Substitutions in a nanobody against the opy1 PH domain

The target was the PH domain of Schizosaccharomyces pombe opy1: RVLKSGWLIKKGHATSTKKQLWAVLRRDQLSFYKDEKEYKTKFIFPTQDISAVAYYKEKSPKTFFLYLNEKIIRLIATSNEDAEEWVHVLRSTTG

The starting nanobody, numbered sequentially along its chain, was: DVQLVESGGGLVQAGGSLRLSCAASGFTFSKYFMYWGRQAPGKGREWVSGIDSSGSETAYASSVKGRFTISRDNAKNTLYLQMNNLKPEDTALYYCVKANITDDDDDDDDDGEDYWGQGTQVTVSS

Predicted structure:
Amino acid sequence: RVLKSGWLIKKGHATSTKKQLWAVLRRDQLSFYKDEKEYKTKFIFPTQDISAVAYYKEKSPKTFFLYLNEKIIRLIATSNEDAEEWVHVLRSTTG
Amino acid sequence: DVQLVESGGGLVQAGGSLRLSCAASGFTFSKYFMYWGRQAPGKGREWVSGIDSSGSETAYASSVKGRFTISRDNAKNTLYLQMNNLKPEDTALYYCVKANITDDDDDDDDDGEDYWGQGTQVTVSS
């Protein structure tokens, strides 16, 4: 069951470009797809691997961070409100 | 060459405090997010606390929130972790970590692996 879905920008080394991905949060995982049809998964993070979620409201209000065990993931939402919603639902799911 | 040298670990009784330090060199410390990780015997690595490049934004794992305080001194290229009310479950090798994340939106945040120091041992007896 999908708790939240939407477009997020995830920065990555291999692309030298910023790519918009379709993010889908379920109770057990956060998945990223090329588009909303969800035919091809690009990334999957189990929600249990997410130690903390914080948004960067003062410096970049659309930006939030996923703190994983061995890395930090920067995500950029489509609006300030969307970023706040993502952080809220992720904290409720992982906390 | 990037170098991260942790210190301040040791043996302490439950309820006690320690302050960890990490001396950084080989990169522009003030540009980078930093964090502390730890690894208990027989377990995987666990993120403990992170801090942005200026020190204005901090985050903590739920298991340490309210007890640990991360800070940095960009003039001294040093990262700190103040650990209060220590518990036996905090026993671990604590690592200073340079994240591949800066404040600059143009940087590639997924580039390569984060750089981990050698660690400093914290042992909390009951």
């Amino acid at each position: 069951r999908v708790l939240k879905s939407g477009w997020l920008i995830k920065k990555g080394h291999a692309t030298s470009t910023k790519k918009q991905l379709w993010a889908v949060l379920r109770r057990d995982q956060l998945s990223f797809y090329k588009d909303e049809k969800e035919y091809k998964t690009k990334f999957i993070f189990p929600t249990q691997d997410i130690s903390a979620v914080a948004y960067y409201k003062e410096k970049s209000p659309k930006t939030f961070f996923l703190y994983l065990n061995e890395k930090i993931i920067r995500l950029i939402a489509t609006s300030n409100e969307d970023a706040e919603e993502w952080v809220h639902v992720l904290r409720s799911t992982t906390g | 060459d990037v170098q991260l040298v942790e210190s301040g670990g040791g043996l302490v009784q439950a309820g006690g405090s320690l302050r960890l330090s990490c001396a950084a060199s080989g990169f522009t410390f003030s540009k980078y997010f930093m964090y502390w990780g730890r690894q208990a015997p027989g377990k995987g690595r666990e993120w403990v606390s992170g801090i942005d490049s200026s020190g204005s934004e901090t985050a903590y794992a739920s298991s340490v929130k309210g007890r640990f305080t991360i800070s940095r001194d960009n003039a001294k290229n040093t990262l700190y972790l103040q650990m209060n009310n220590l518990k036996p479950e905090d026993t671990a090798l604590y690592y200073c970590v340079k994240a591949n994340i800066t404040d600059d939106d143009d940087d590639d945040d997924d580039d390569g692996e984060d750089y981990w120091g050698q660690g400093t041992q914290v042992t909390v007896s009951s």

All structures and binding effects here were inferred by computation, not observed.

The first mutant, F to L at position 33 and D to Y at position 109 of the binder, was expected to lower affinity sharply. F33 in CDR1 had rested against target Y56 and F65, and D109 in CDR3 had formed a salt bridge with target R74. No reliable pose emerged, so either the lost ring or the lost charge could have been responsible.

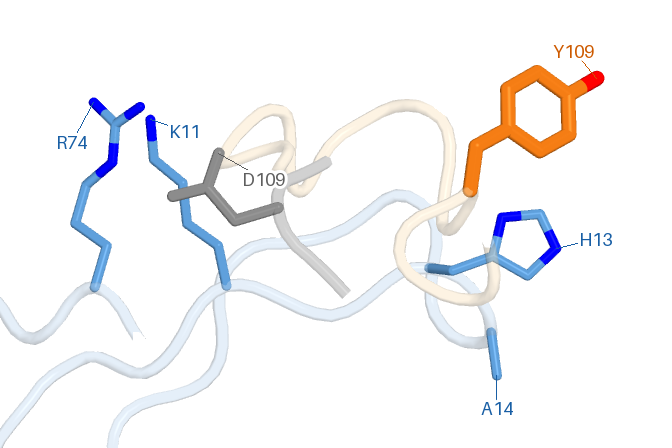
D to Y at position 109, overlaid on the earlier pose, with the old side chain gray, the new one orange, and target K11, H13, A14 and R74 blue. In every panel, a dashed line is a polar contact in that particular model; the description keeps to bonds found in a majority of the models.

Changing F to Y at position 33 and I to S at position 101 was predicted to weaken binding greatly. Binder I101 had packed against target F65 and I72, sharing F65 with binder F33. The mutant could not be placed confidently, perhaps because both substitutions brought hydroxyls to a nonpolar patch.

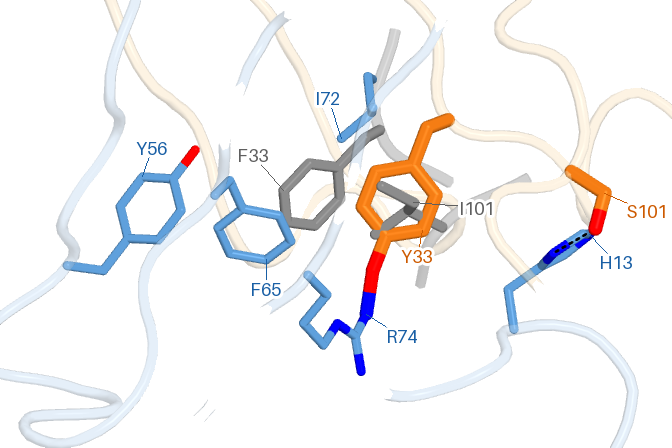
F to Y at position 33 and I to S at position 101, with target Y56, F65 and I72.

The model suggested that E to L at position 57 and D to Q at position 108 left affinity higher than before. In CDR2, E57 had packed only against target Y56; L57 also reached A54 and F65, and binder S56 settled against Y56. Q108 merely grazed target H13 through S16, whereas D108 had lain against G12 and H13. Leucine's fit to a nonpolar surface seemed the likelier cause, though it was not isolated. This mutant became the parent sequence.

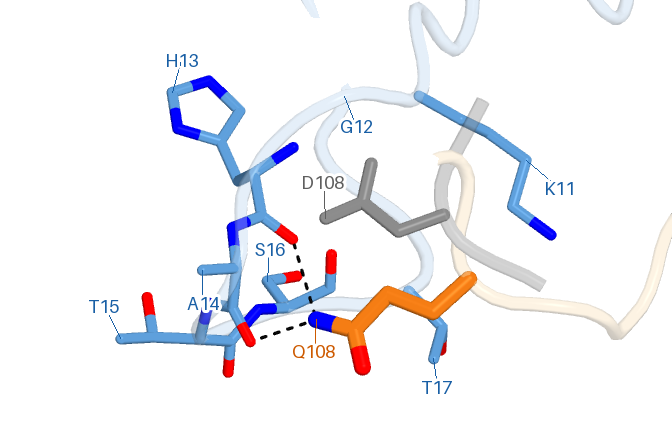
D to Q at position 108, beside target K11 through T17.

Following L to K at position 57 and D to N at position 114, the modelled complex showed severely impaired binding. Lysine put a charge where leucine had covered target A54, Y56 and F65, while binder D114 had only skimmed target E70, K71 and I72. That pointed to position 57, but there was no dependable pose to check.

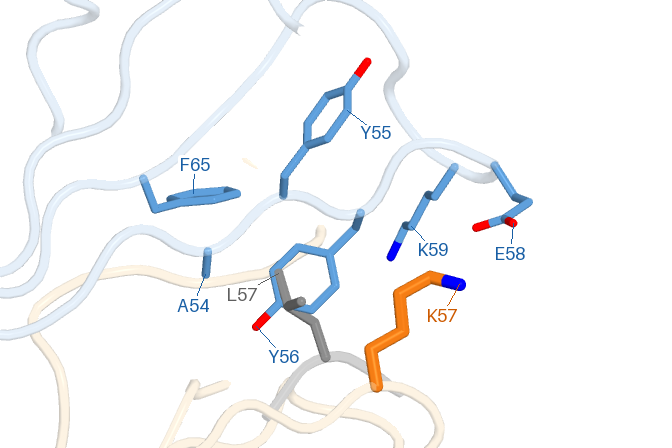
L to K at position 57, near target A54, Y56, K59 and F65.

Q to T at position 108 and D to Q at position 111 in the binder were expected to lower affinity. T108 brushed target K11 instead of H13 through S16. Q111 packed against target H13, which D111 had only grazed, and binder D104 gained a backbone hydrogen bond to target R74. These contacts did not explain the decline.

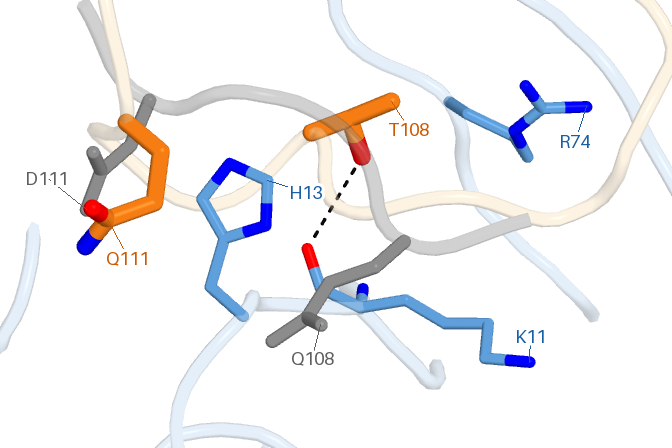
Q to T at position 108 and D to Q at position 111, with the old binder overlaid on the new pose near target K11, H13 and R74.

Substituting Q to L at position 108 and D to W at position 109 greatly weakened predicted binding. Q108 had lightly touched the target's H13 loop, and D109 had paired with target R74. No pose was trustworthy; hydrophobic side chains plausibly suited this polar, basic region poorly.

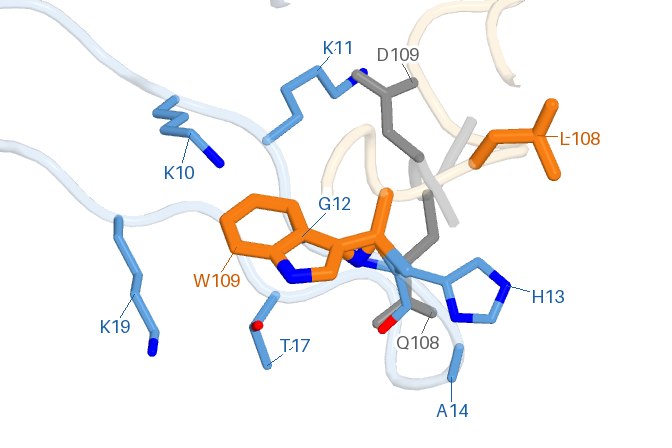
Q to L at position 108 and D to W at position 109, near target K10 through A14.

The model suggested that Q to D at position 108 and D to S at position 111 left affinity lower than before. Light contacts with the target's H13 loop gave way to a salt bridge from D108 to target R74 and packing of S111 against H13. Binder D105 switched its salt bridge from target R74 to K18. The rearrangement offered no single clear cause.

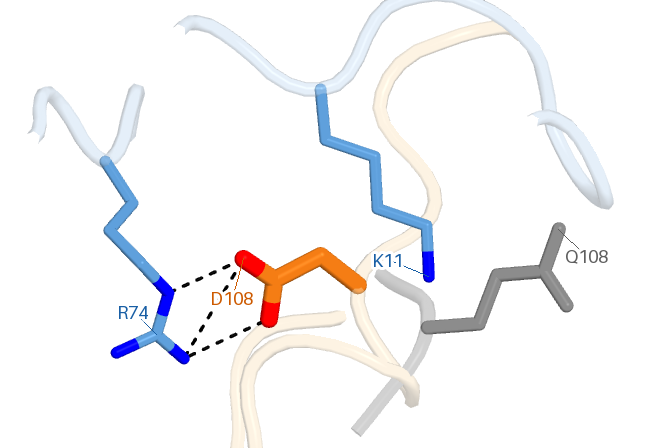
Q to D at position 108, with the old binder overlaid on the new pose near target K11 and R74.

Following D to E at position 107, the computed complex showed improved binding. Both side chains only brushed target K11, but binder D103 now packed against target K59, and binder Q108 lay against target G12 and hydrogen-bonded to its backbone. The longer acid may have helped indirectly, by resettling CDR3. The substitution was carried forward.

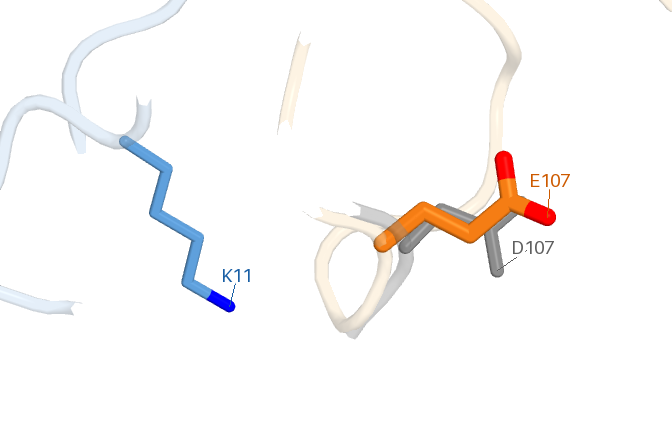
D to E at position 107, beside target K11.

F to I at position 33 and L to W at position 57 in the binder were expected to lower affinity steeply. In the parent sequence, F33 contacted target F65 and I72, and L57 covered target A54, Y56 and F65. The mutant had no reliable placement although both replacements were hydrophobic, suggesting that shape mattered at one or both sites.

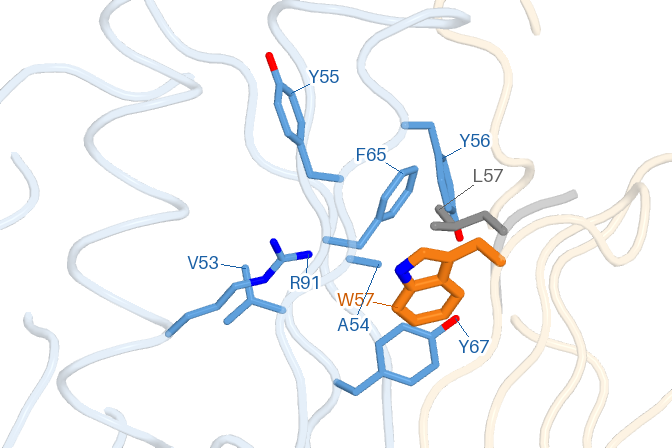
L to W at position 57, among target A54, Y56, F65 and Y67.

D to S at position 111, made alone, was predicted to weaken binding greatly. In the parent sequence, D111 now formed a salt bridge with target K10, packed against G12 and H13, and hydrogen-bonded to the H13 backbone. Serine scarcely reached H13, and the salt bridge from binder R45 to target E70 also disappeared. The carboxylate had probably helped anchor CDR3.

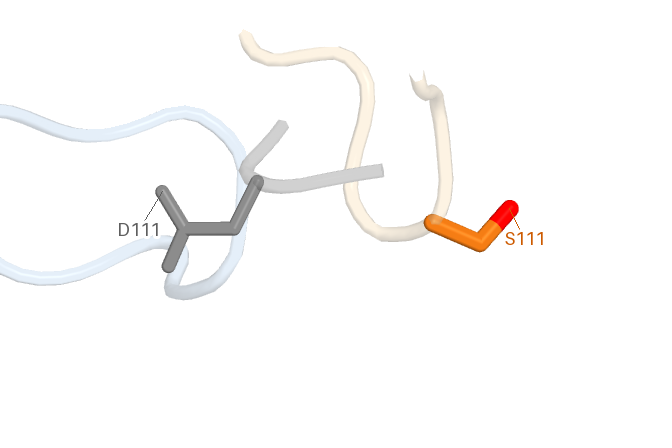
D to S at position 111, with the old binder overlaid on the new pose.

The model suggested that D to S at position 109 left affinity far lower than before. D109 had held target R74 through packing and a salt bridge, and had bonded backbone to backbone with target H13. Serine only skimmed target K11 and G12, and binder R45 again lost its bridge to target E70. A short, neutral side chain apparently could not hold the arginine.

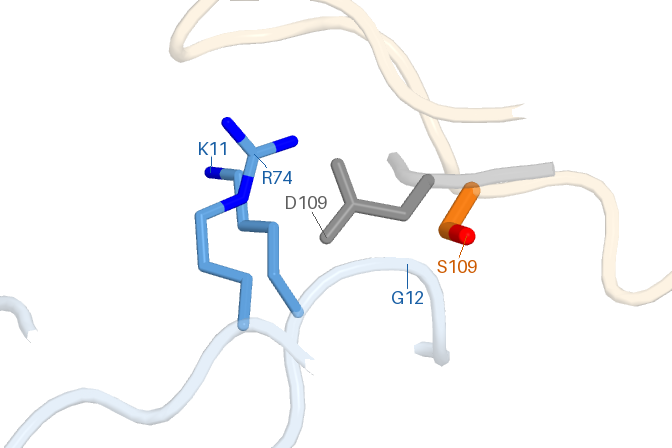
D to S at position 109, with target K11, G12 and R74.

Following I to T at position 101, the modelled complex showed severely impaired binding. Isoleucine had sat against target F65 and I72, whereas threonine gave no credible pose. Threonine is similarly branched but smaller and polar, so this patch seemed to need hydrocarbon bulk.

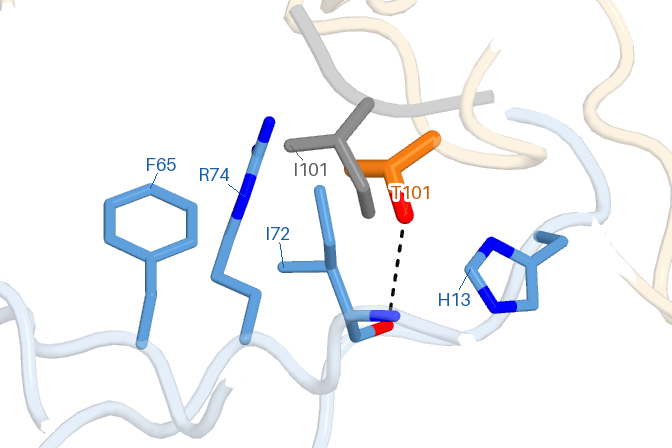
I to T at position 101, near target F65, I72 and R74.

D to E at position 110 and D to S at position 111 in the binder were expected to lower affinity sharply. D110 had only grazed target H13, while D111 had engaged target K10, G12 and H13. Neither replacement kept a stable contact. Given the earlier single substitution, losing D111 was probably sufficient.

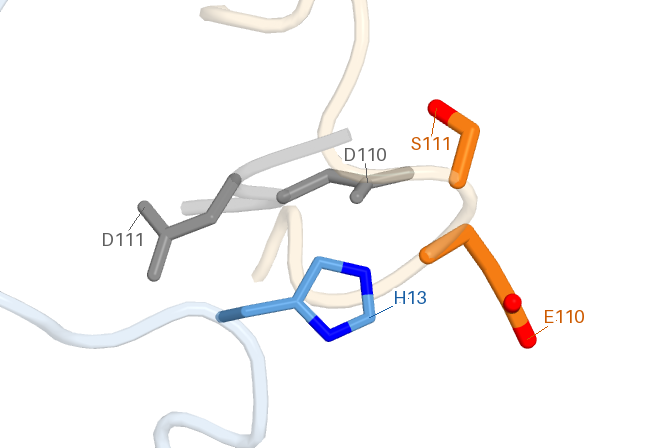
D to E at position 110 and D to S at position 111, with the old binder overlaid on the new pose near target H13.

Changing M to S at position 34 and S to G at position 53 improved predicted binding. Neither position steadily touched the target before or after. Binder Y35 gained packing against target Y67, while binder Q108 lost its hydrogen bond to target G12. CDR1 or CDR2 may have adjusted, but the contacts left the cause unclear. Both substitutions entered the parent sequence.

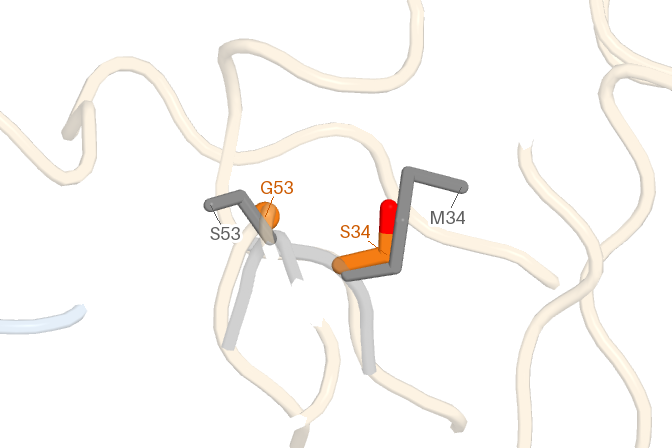
M to S at position 34 and S to G at position 53 in the binder.

The model suggested that I to T at position 51 and D to N at position 105 left affinity lower than before. Position 51 kept its backbone hydrogen bond to target Y67. N105 retained contacts with target K11 and S60 but lost the hydrogen bond to T63, and traded the R74 salt bridge for a hydrogen bond. The missing charge was a plausible cause, though not tested alone.

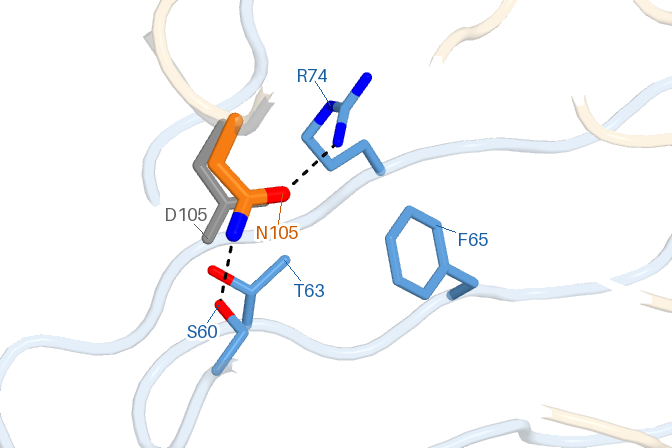
D to N at position 105, with target S60, T63, F65 and R74.

Following Y to F at position 35, the computed complex showed impaired binding. Y35 had packed against target Y67 and I72 and hydrogen-bonded to the E70 backbone. Phenylalanine rested on E70 and I72 without that bond, and binder R45 lost its salt bridge to E70. The hydroxyl appeared to secure this part of the interface.

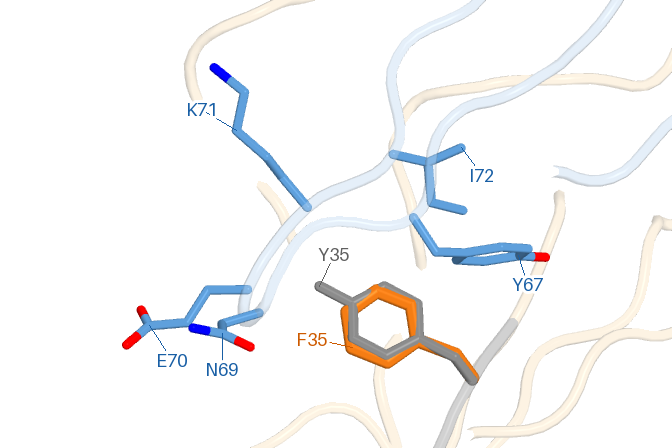
Y to F at position 35, near target Y67, E70 and I72.

The best design was the last parent sequence, predicted to bind far better than the start, with a confidently modelled interface. It carried M to S at position 34, S to G at position 53, E to L at position 57, D to E at position 107 and D to Q at position 108.

Its sequence was: DVQLVESGGGLVQAGGSLRLSCAASGFTFSKYFSYWGRQAPGKGREWVSGIDGSGSLTAYASSVKGRFTISRDNAKNTLYLQMNNLKPEDTALYYCVKANITDDDDEQDDDGEDYWGQGTQVTVSS

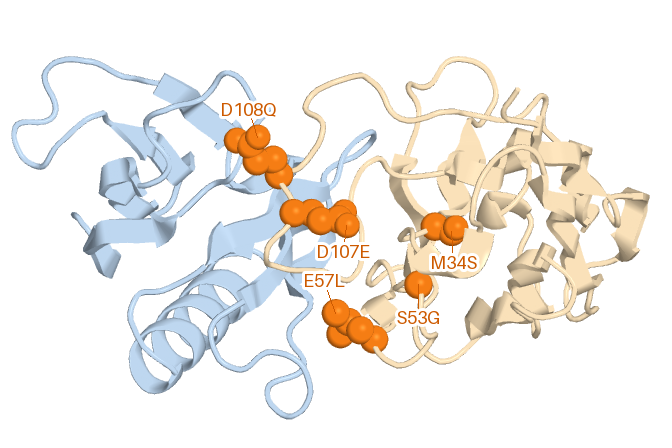
The final complex, with the target pale blue, the binder pale orange, and side chains that differed from the start as orange spheres.

The predictions favored a close-fitting hydrophobic center, with binder F33 and I101 against target F65 and I72, and binder L57 across target A54, Y55, Y56 and F65. Polar or differently shaped replacements fared badly there, although only position 101 was changed alone. Beside this center, position 35 did better with tyrosine, whose hydroxyl could reach the target E70 backbone.

Around the center, the predictions favored acids facing the target's basic residues: binder D109 and probably D105 toward target R74, and binder D111 by the loop from target K10 to H13, although in the final model it only packed against G12. Binder D52 and D103 paired with target K59, binder R45 paired with target E70, and binder W47 lay against target Y67, but none of these was varied. Gains also came from substitutions making little or no contact, at position 107 and jointly at positions 34 and 53. The changes to avoid, by these predictions, were neutralizing the anchoring CDR3 aspartates, removing the Y35 hydroxyl, and adding polarity or a new shape to the hydrophobic center.